Designing a minibinder for an FHA domain-containing protein

Target, from the Buchananella hordeovulneris protein: MQCADGIIISQAHATILRPDREGKVSLIASGPRFEDGVAAAGLGVGFDVPGKPGAYGSLRAGESVSHPEVGTLTLLDVKVVETPPGQVGGGNLAVYCFRPTPTFDLDTDRLTWTKDQ

Starting minibinder, 85 residues: NFENVAAIRKLKIKLKSGKEITADIMAVLYKLSGRVQVFAHFEDENGKFVGDLPEMYVKKEDVTEEGLKKKIEERLKKEPKLLKI

Here is the predicted structure of the unmutated complex.
């Protein structure tokens, strides 16, 4: 599975990435894990706009969730990371492809941060 | 570039059947709209994934361990098919 025209993001459970310049959109990862040897995670987008619905998908590797104003998130893999005892957040990483829509106001400075994860 | 988040790991929920699951919960405050969105995934006693929440919103005052547990239990009672058990 490839992300040739998108952005590869690695994201831990209970963390949020804001890919847009206005900070109105959140990319969310939930429960990166393996189910019967297959990478799985919840991926979603949330909006900080009154009444605007987000999108969420419980995905296995190769599956996608889309939002018409944000783009498409495709789960690629899960990286196993040992979580220190007592830590809230962190742990396994969902590795996914973010393909923003052409009109999405992408914050390129945040993309530099995302690549370094 | 992280947003304000309340997180609870391994919150125990006892189902009507007598079975026990754990929930890893995240509540996200969207400061501009004031909305709070709740995310959760559920595991059985062996740590196996058994389901997660669809899109769900709560009020800020619900963002406590007891409040989130209550809201999640209400949702699971209404939609038991969310759990694969």
């Amino acid at each position: 599975m490839q992300c040739a025209d998108g952005i590869i993001i690695s994201q831990a459970h209970a963390t949020i990435l804001r890919p847009d310049r206005e900070g109105k959109v959140s990319l969310i990862a939930s429960g990166p894990r393996f189910e019967d040897g297959v990478a799985a995670a919840g991926l979603g987008v949330g909006f900080d706009v009154p009444g605007k619905p987000g999108a969420y998908g419980s995905l296995r590797a190769g599956e996608s969730v889309s939002h018409p104003e944000v783009g498409t998130l495709t789960l690629l893999d899960v990286k196993v990371v040992e979580t220190p005892p007592g830590q809230v957040g962190g742990g396994n990483l969902a590795v996914y492809c973010f393909r923003p829509t052409p009109t999405f106001d992408l914050d390129t400075d945040r993309l530099t941060w995302t690549k370094d994860q | 570039n992280f947003e304000n988040v309340a997180a609870i790991r391994k919150l125990k929920i006892k189902l009507k059947s007598g079975k026990e699951i754990t929930a890893d919960i995240m509540a996200v405050l969207y400061k501009l709209s004031g909305r709070v969105q709740v995310f959760a995934h559920f595991e059985d006693e062996n740590g196996k994934f058994v389901g997660d929440l669809p899109e769900m919103y709560v009020k800020k005052e619900d963002v406590t361990e007891e409040g989130l547990k209550k809201k999640i239990e209400e949702r699971l009672k209404k939609e038991p098919k969310l759990l694969k058990i």

The target site spans strands bearing I16, I28 and Y56, and loops bearing H13, R18 and D48. All structures and binding effects here are computed, and none has been checked by experiment. Each round makes swaps in the baseline, the best binder so far.

1. Problem: What does E3F do in the binder's first strand? Solution: Predicted affinity is about unchanged, so the starting design stays. An aromatic ring replaces an acid, but neither version settles reliably on the target.

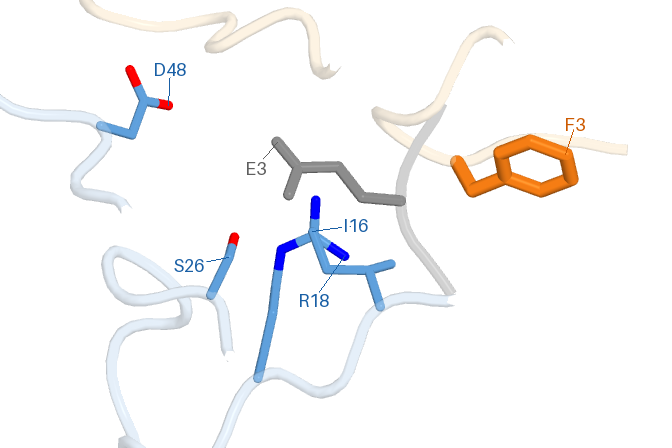
E3F near target I16, R18, S26 and D48, with the old side chain gray, the new one orange and target residues blue. These views use one predicted model apiece and draw its polar contacts as dashes; some don't hold up in repeat predictions, and the text doesn't count them.

2. Problem: How do L32N in a loop and A40M in the third strand fare? Solution: The pair ranks lower and is dropped. The loop becomes more polar and the strand bulkier, but there is no dependable model of the complex to explain the decline.

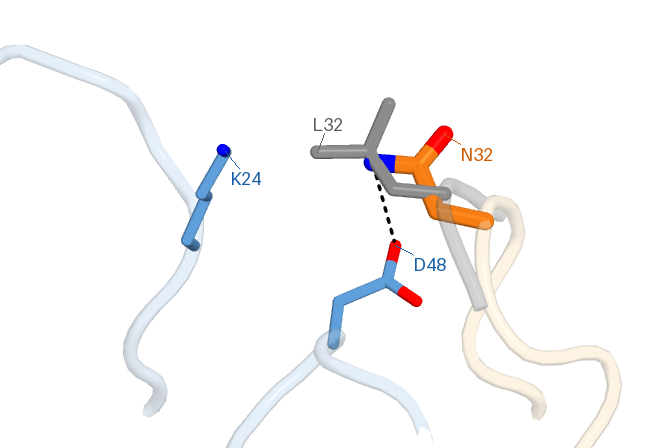
L32N with target K24 and D48.

3. Problem: What about V28A and D52F, in the second and fourth strands? Solution: Predicted affinity falls, and neither is kept. One swap trims a hydrophobic side chain and the other removes a charge, while the binder's placement remains uncertain.

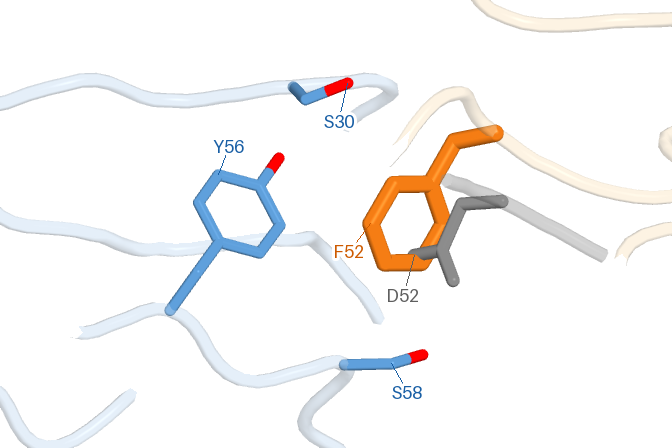
D52F with target S30, Y56 and S58.

4. Problem: What follows from N4D in the first strand and the loop swap L32H? Solution: Predicted affinity rises, making this the baseline. The binder now takes a defined position: its D4 forms a salt bridge with target R18, and its H32 rests against target D48, hydrogen bonding to it through the backbone. Pairing opposite charges may help anchor it, though neither swap is tested alone.

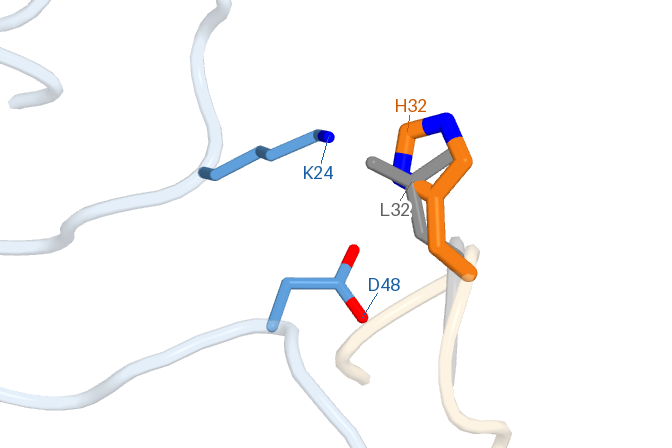
L32H with target K24 and D48.

5. Problem: Do F2L near the N-terminus and A7L in the first strand matter? Solution: They are predicted to be harmless but no better, so the baseline stands. Binder position 2 makes no lasting contact either way. L7 fits against target A14 and V88, which alanine only grazes, but binder R9 loses a hydrogen bond to the target G90 backbone, perhaps cancelling the gain.

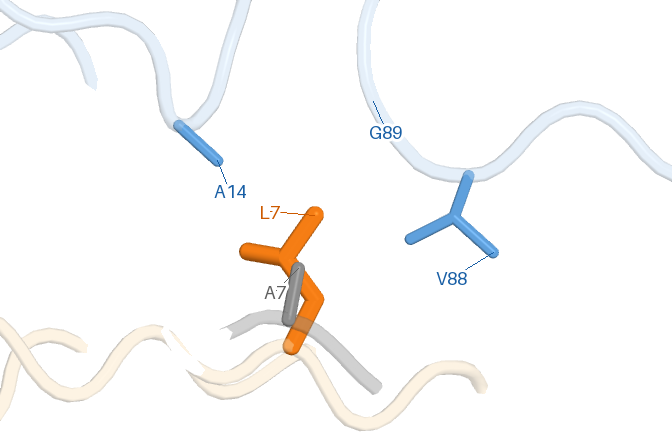
A7L with target A14, V88 and G89.

6. Problem: What happens with Y30D and H41N, in the second and third strands? Solution: Predicted affinity falls steeply, and both are discarded. In the baseline, Y30 lies against target G46, F47 and D48, and H41 against target H13 and G31. With smaller polar side chains the binder has no reliable placement, suggesting that at least one ring helps seat it.

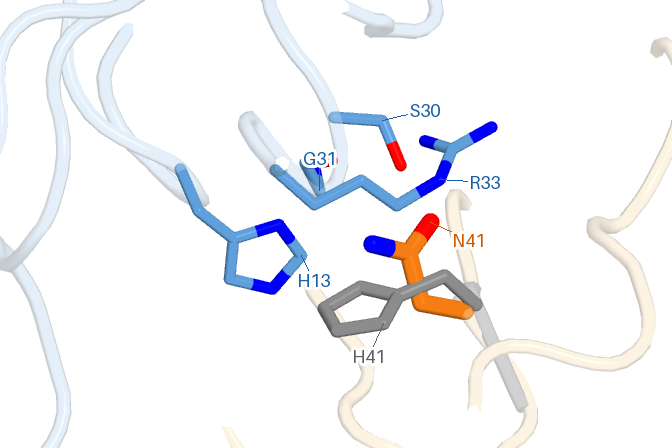
H41N, overlaid on the earlier pose, with target H13, S30, G31 and R33.

7. Problem: How does the binder respond to N1E and F2Y? Solution: It ranks about level, leaving the baseline in place. Neither terminal position engages the target consistently, before or after.

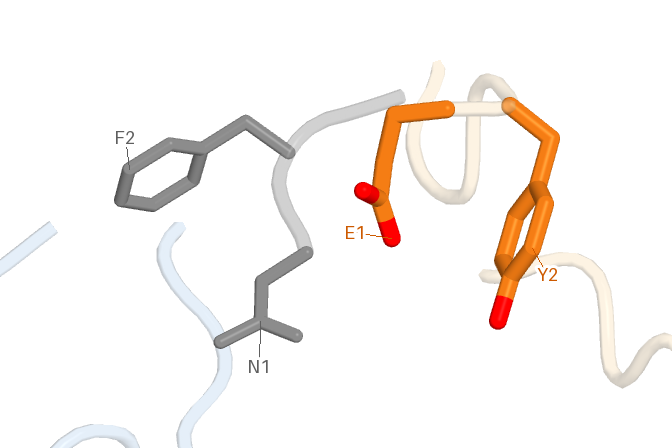
N1E and F2Y, with the old binder overlaid on the new pose.

8. Problem: What comes of N1Q with the fourth-strand swap L53D? Solution: The pair is predicted to be harmful and is set aside. Binder L53 only brushes target Y56, yet the variant's placement becomes uncertain. A charge may suit this hydrophobic position poorly, although N1Q could contribute.

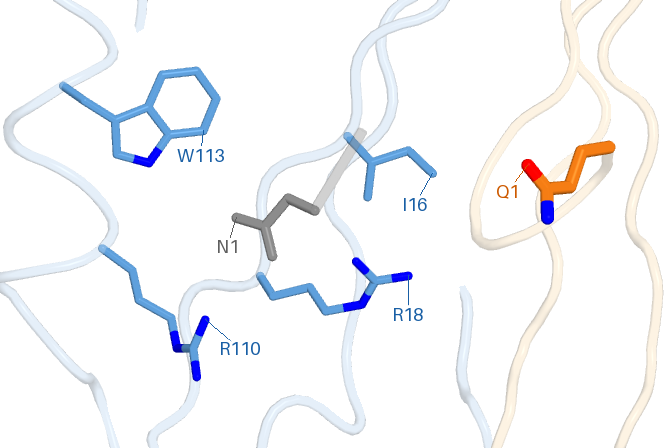
N1Q, overlaid on the earlier pose, with target I16, R18, R110 and W113.

9. Problem: What about L53F with P54G in the adjoining loop? Solution: The variant is predicted to bind much more tightly and becomes the baseline. Binder F53 only grazes target Y56, as leucine does, and the new glycine adds a similarly faint touch. Elsewhere, binder Y30, S33 and R35 gain packing against target S26, D48 and P50, respectively, while binder R9 loses its bond to target G90 and binder H41 leaves target G31. The local contacts explain little; replacing proline may let the backbone settle differently.

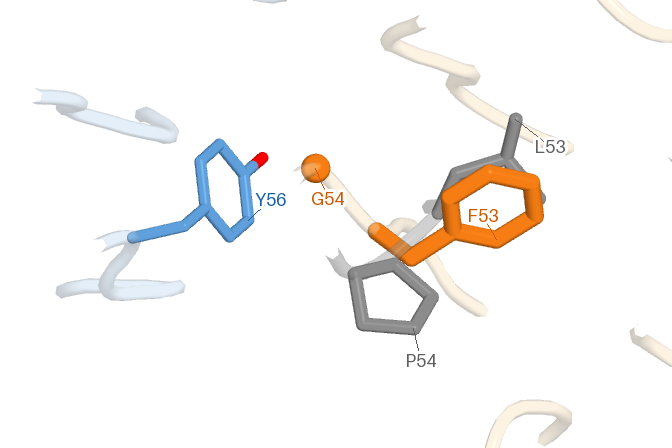
L53F and P54G with target Y56.

10. Problem: How do E3Y and the third-strand swap R35F fare? Solution: They are computed to be unfavorable and are not kept. Binder R35 hydrogen bonds to the backbone of target F47, V49 and K52; phenylalanine retains the packing against target P50 and G51, but its ring cannot donate those bonds. Binder Y3 also loses glutamate's contact with target I16, so either swap may be responsible.

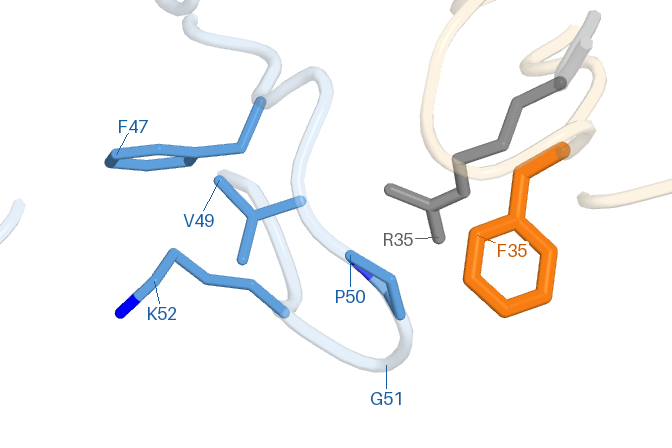
R35F with target F47, V49, P50, G51 and K52.

11. Problem: What does H41D do alone? Solution: Predicted affinity falls, so histidine stays. Aspartate trades packing against target R33 for a hydrogen bond to target S30, and binder Y30 and R35 lose some packing. The new bond apparently cannot make up for the ring.

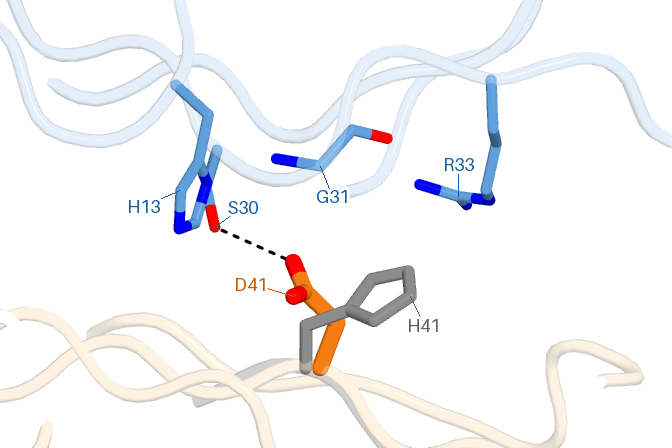
H41D with target H13, S30, G31 and R33.

12. Problem: What is the effect of F2P? Solution: It is predicted to be helpful and joins the baseline. Phenylalanine skims target I16 and proline has no lasting contact, so the benefit is probably indirect. Binder D24 gains a hydrogen bond to target H13, binder M26 moves from target S30 to I16, and binder H41 regains target G31, although binder R9 loses contacts.

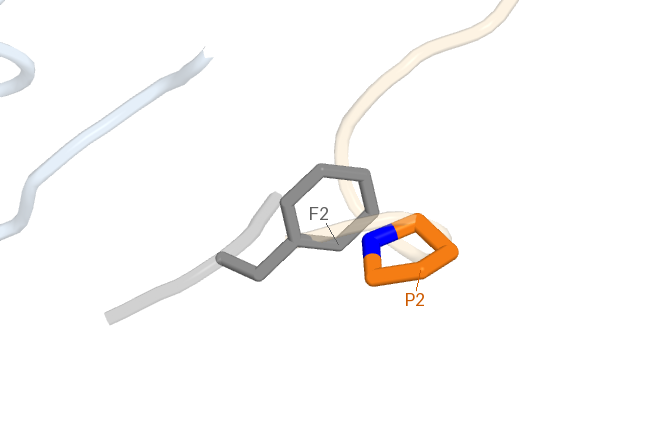
F2P, with the old binder overlaid on the new pose.

13. Problem: What happens with D24E in the second strand and K31R in the following loop? Solution: The variant is predicted to bind more weakly and is dropped. Binder position 31 keeps its backbone hydrogen bond to target D48, but E24 loses aspartate's bond to target H13, and binder M26 leaves target I16. Both charges are preserved, so side-chain length may matter here.

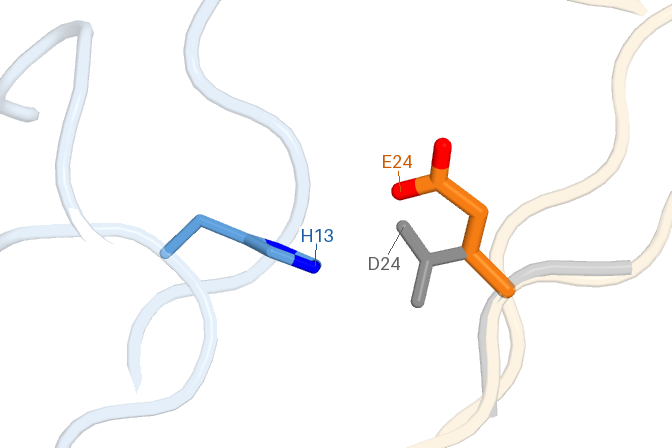
D24E with target H13.

14. Problem: What do F39I and D52M do in the third and fourth strands? Solution: The pair ranks far lower, and the baseline holds. Binder I39 still meets target I28 and Y56, but M52 merely lies against target Y56 and S58, where aspartate forms hydrogen bonds. Binder D24 and Y57 also lose hydrogen bonds, despite new contacts elsewhere. Lost polar pairing is a plausible cause, though the missing ring may matter too.

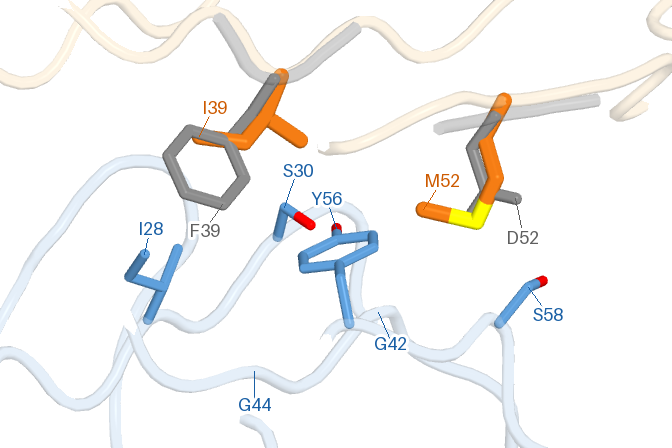
F39I and D52M with target I28, S30, Y56 and S58.

15. Problem: How does E3F fare alongside the loop swap E55D? Solution: The combination is computed to be favorable, and both enter the baseline. Binder E3 has no stable partner at this stage, whereas F3 nestles against target R18 and G23. D55 gives up glutamate's backbone hydrogen bond to target G54 and its packing there, only brushing target Y56. E3F, neutral in round 1, may help now that the binder is seated, but its share is not isolated.

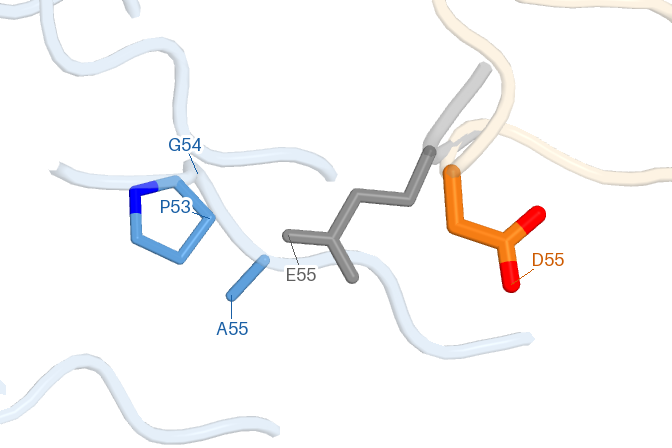
E55D with target P53, G54 and A55.

16. Problem: What follows from F3L and the third-strand swap Q37R? Solution: Predicted affinity falls sharply, so neither is carried forward. Binder L3 loses the ring's contacts with target R18 and G23. R37 hydrogen bonds to the backbone of target V45 and A55, which glutamine only skims, but the binder shifts and loses contacts with target H13 and I16. Arginine may be too large to fit without displacing it.

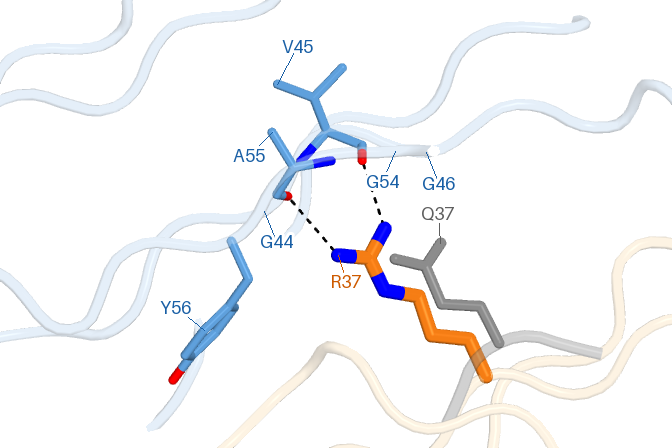
Q37R with target V45, G46, G54, A55 and Y56.

17. Problem: What about the loop swap S33H with Q37S? Solution: They are predicted to be strongly harmful and are discarded. Binder S33 hydrogen bonds to target D48 through both backbone and side chain; histidine loses these bonds and leans on target V49 and P50. S37 loses glutamine's light contacts, and binder R35 loses its bond to target K52. A disrupted polar network along this target loop may explain the drop.

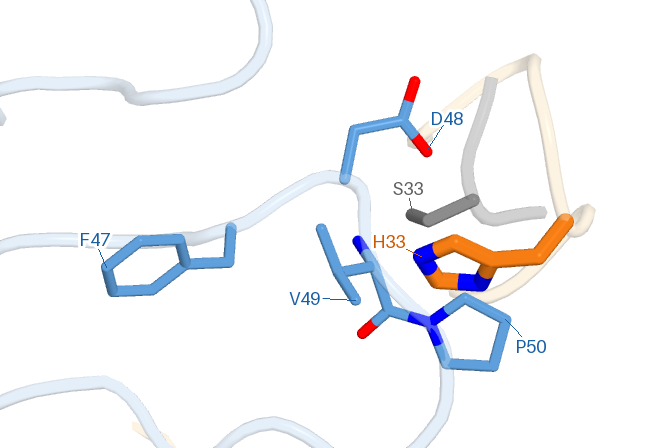
S33H, with the old binder overlaid on the new pose, near target F47, D48, V49 and P50.

The best design comes from round 15 and carries F2P, E3F, N4D, L32H, L53F, P54G and E55D. It ranks far higher than the start, with a confidently predicted interface.

Final sequence: NPFDVAAIRKLKIKLKSGKEITADIMAVLYKHSGRVQVFAHFEDENGKFVGDFGDMYVKKEDVTEEGLKKKIEERLKKEPKLLKI

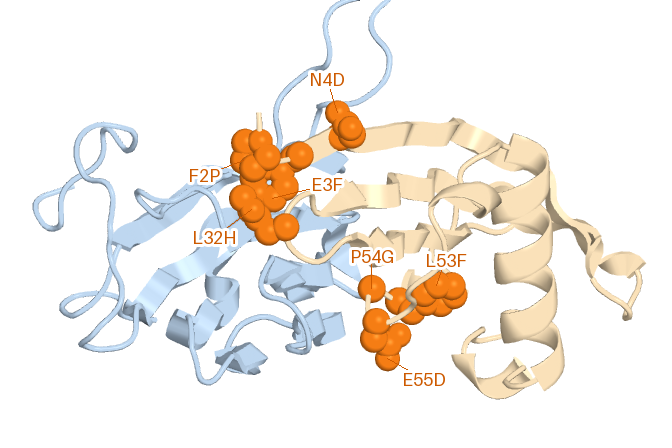
The final complex, with the target pale blue, the binder pale orange and side chains that differ from the start as orange spheres.

What does this target want from a binder? The predictions favor hydrophobic packing across its strands: binder V5, M26 and V28 on target I16, binder F39 on target I28 and Y56, and binder Y30 over target G46. They also favor rings at binder F3 and H41, beside target R18 and H13 respectively.

Around that packing, they favor well-fitted hydrogen bonds. The binder's 31–33 loop, including the small S33, holds target D48, while binder R35 reaches the target backbone. Short acids suit binder position 24, facing target H13, and position 52, facing target Y56 and S58. Binder P2 and the F53–G54 pair appear to help indirectly.

The swaps to avoid, mostly judged in pairs, are those that replace interface rings with small polar groups, replace hydrogen-bonding side chains with hydrophobic ones, or add bulk at binder positions 24, 33 and 37.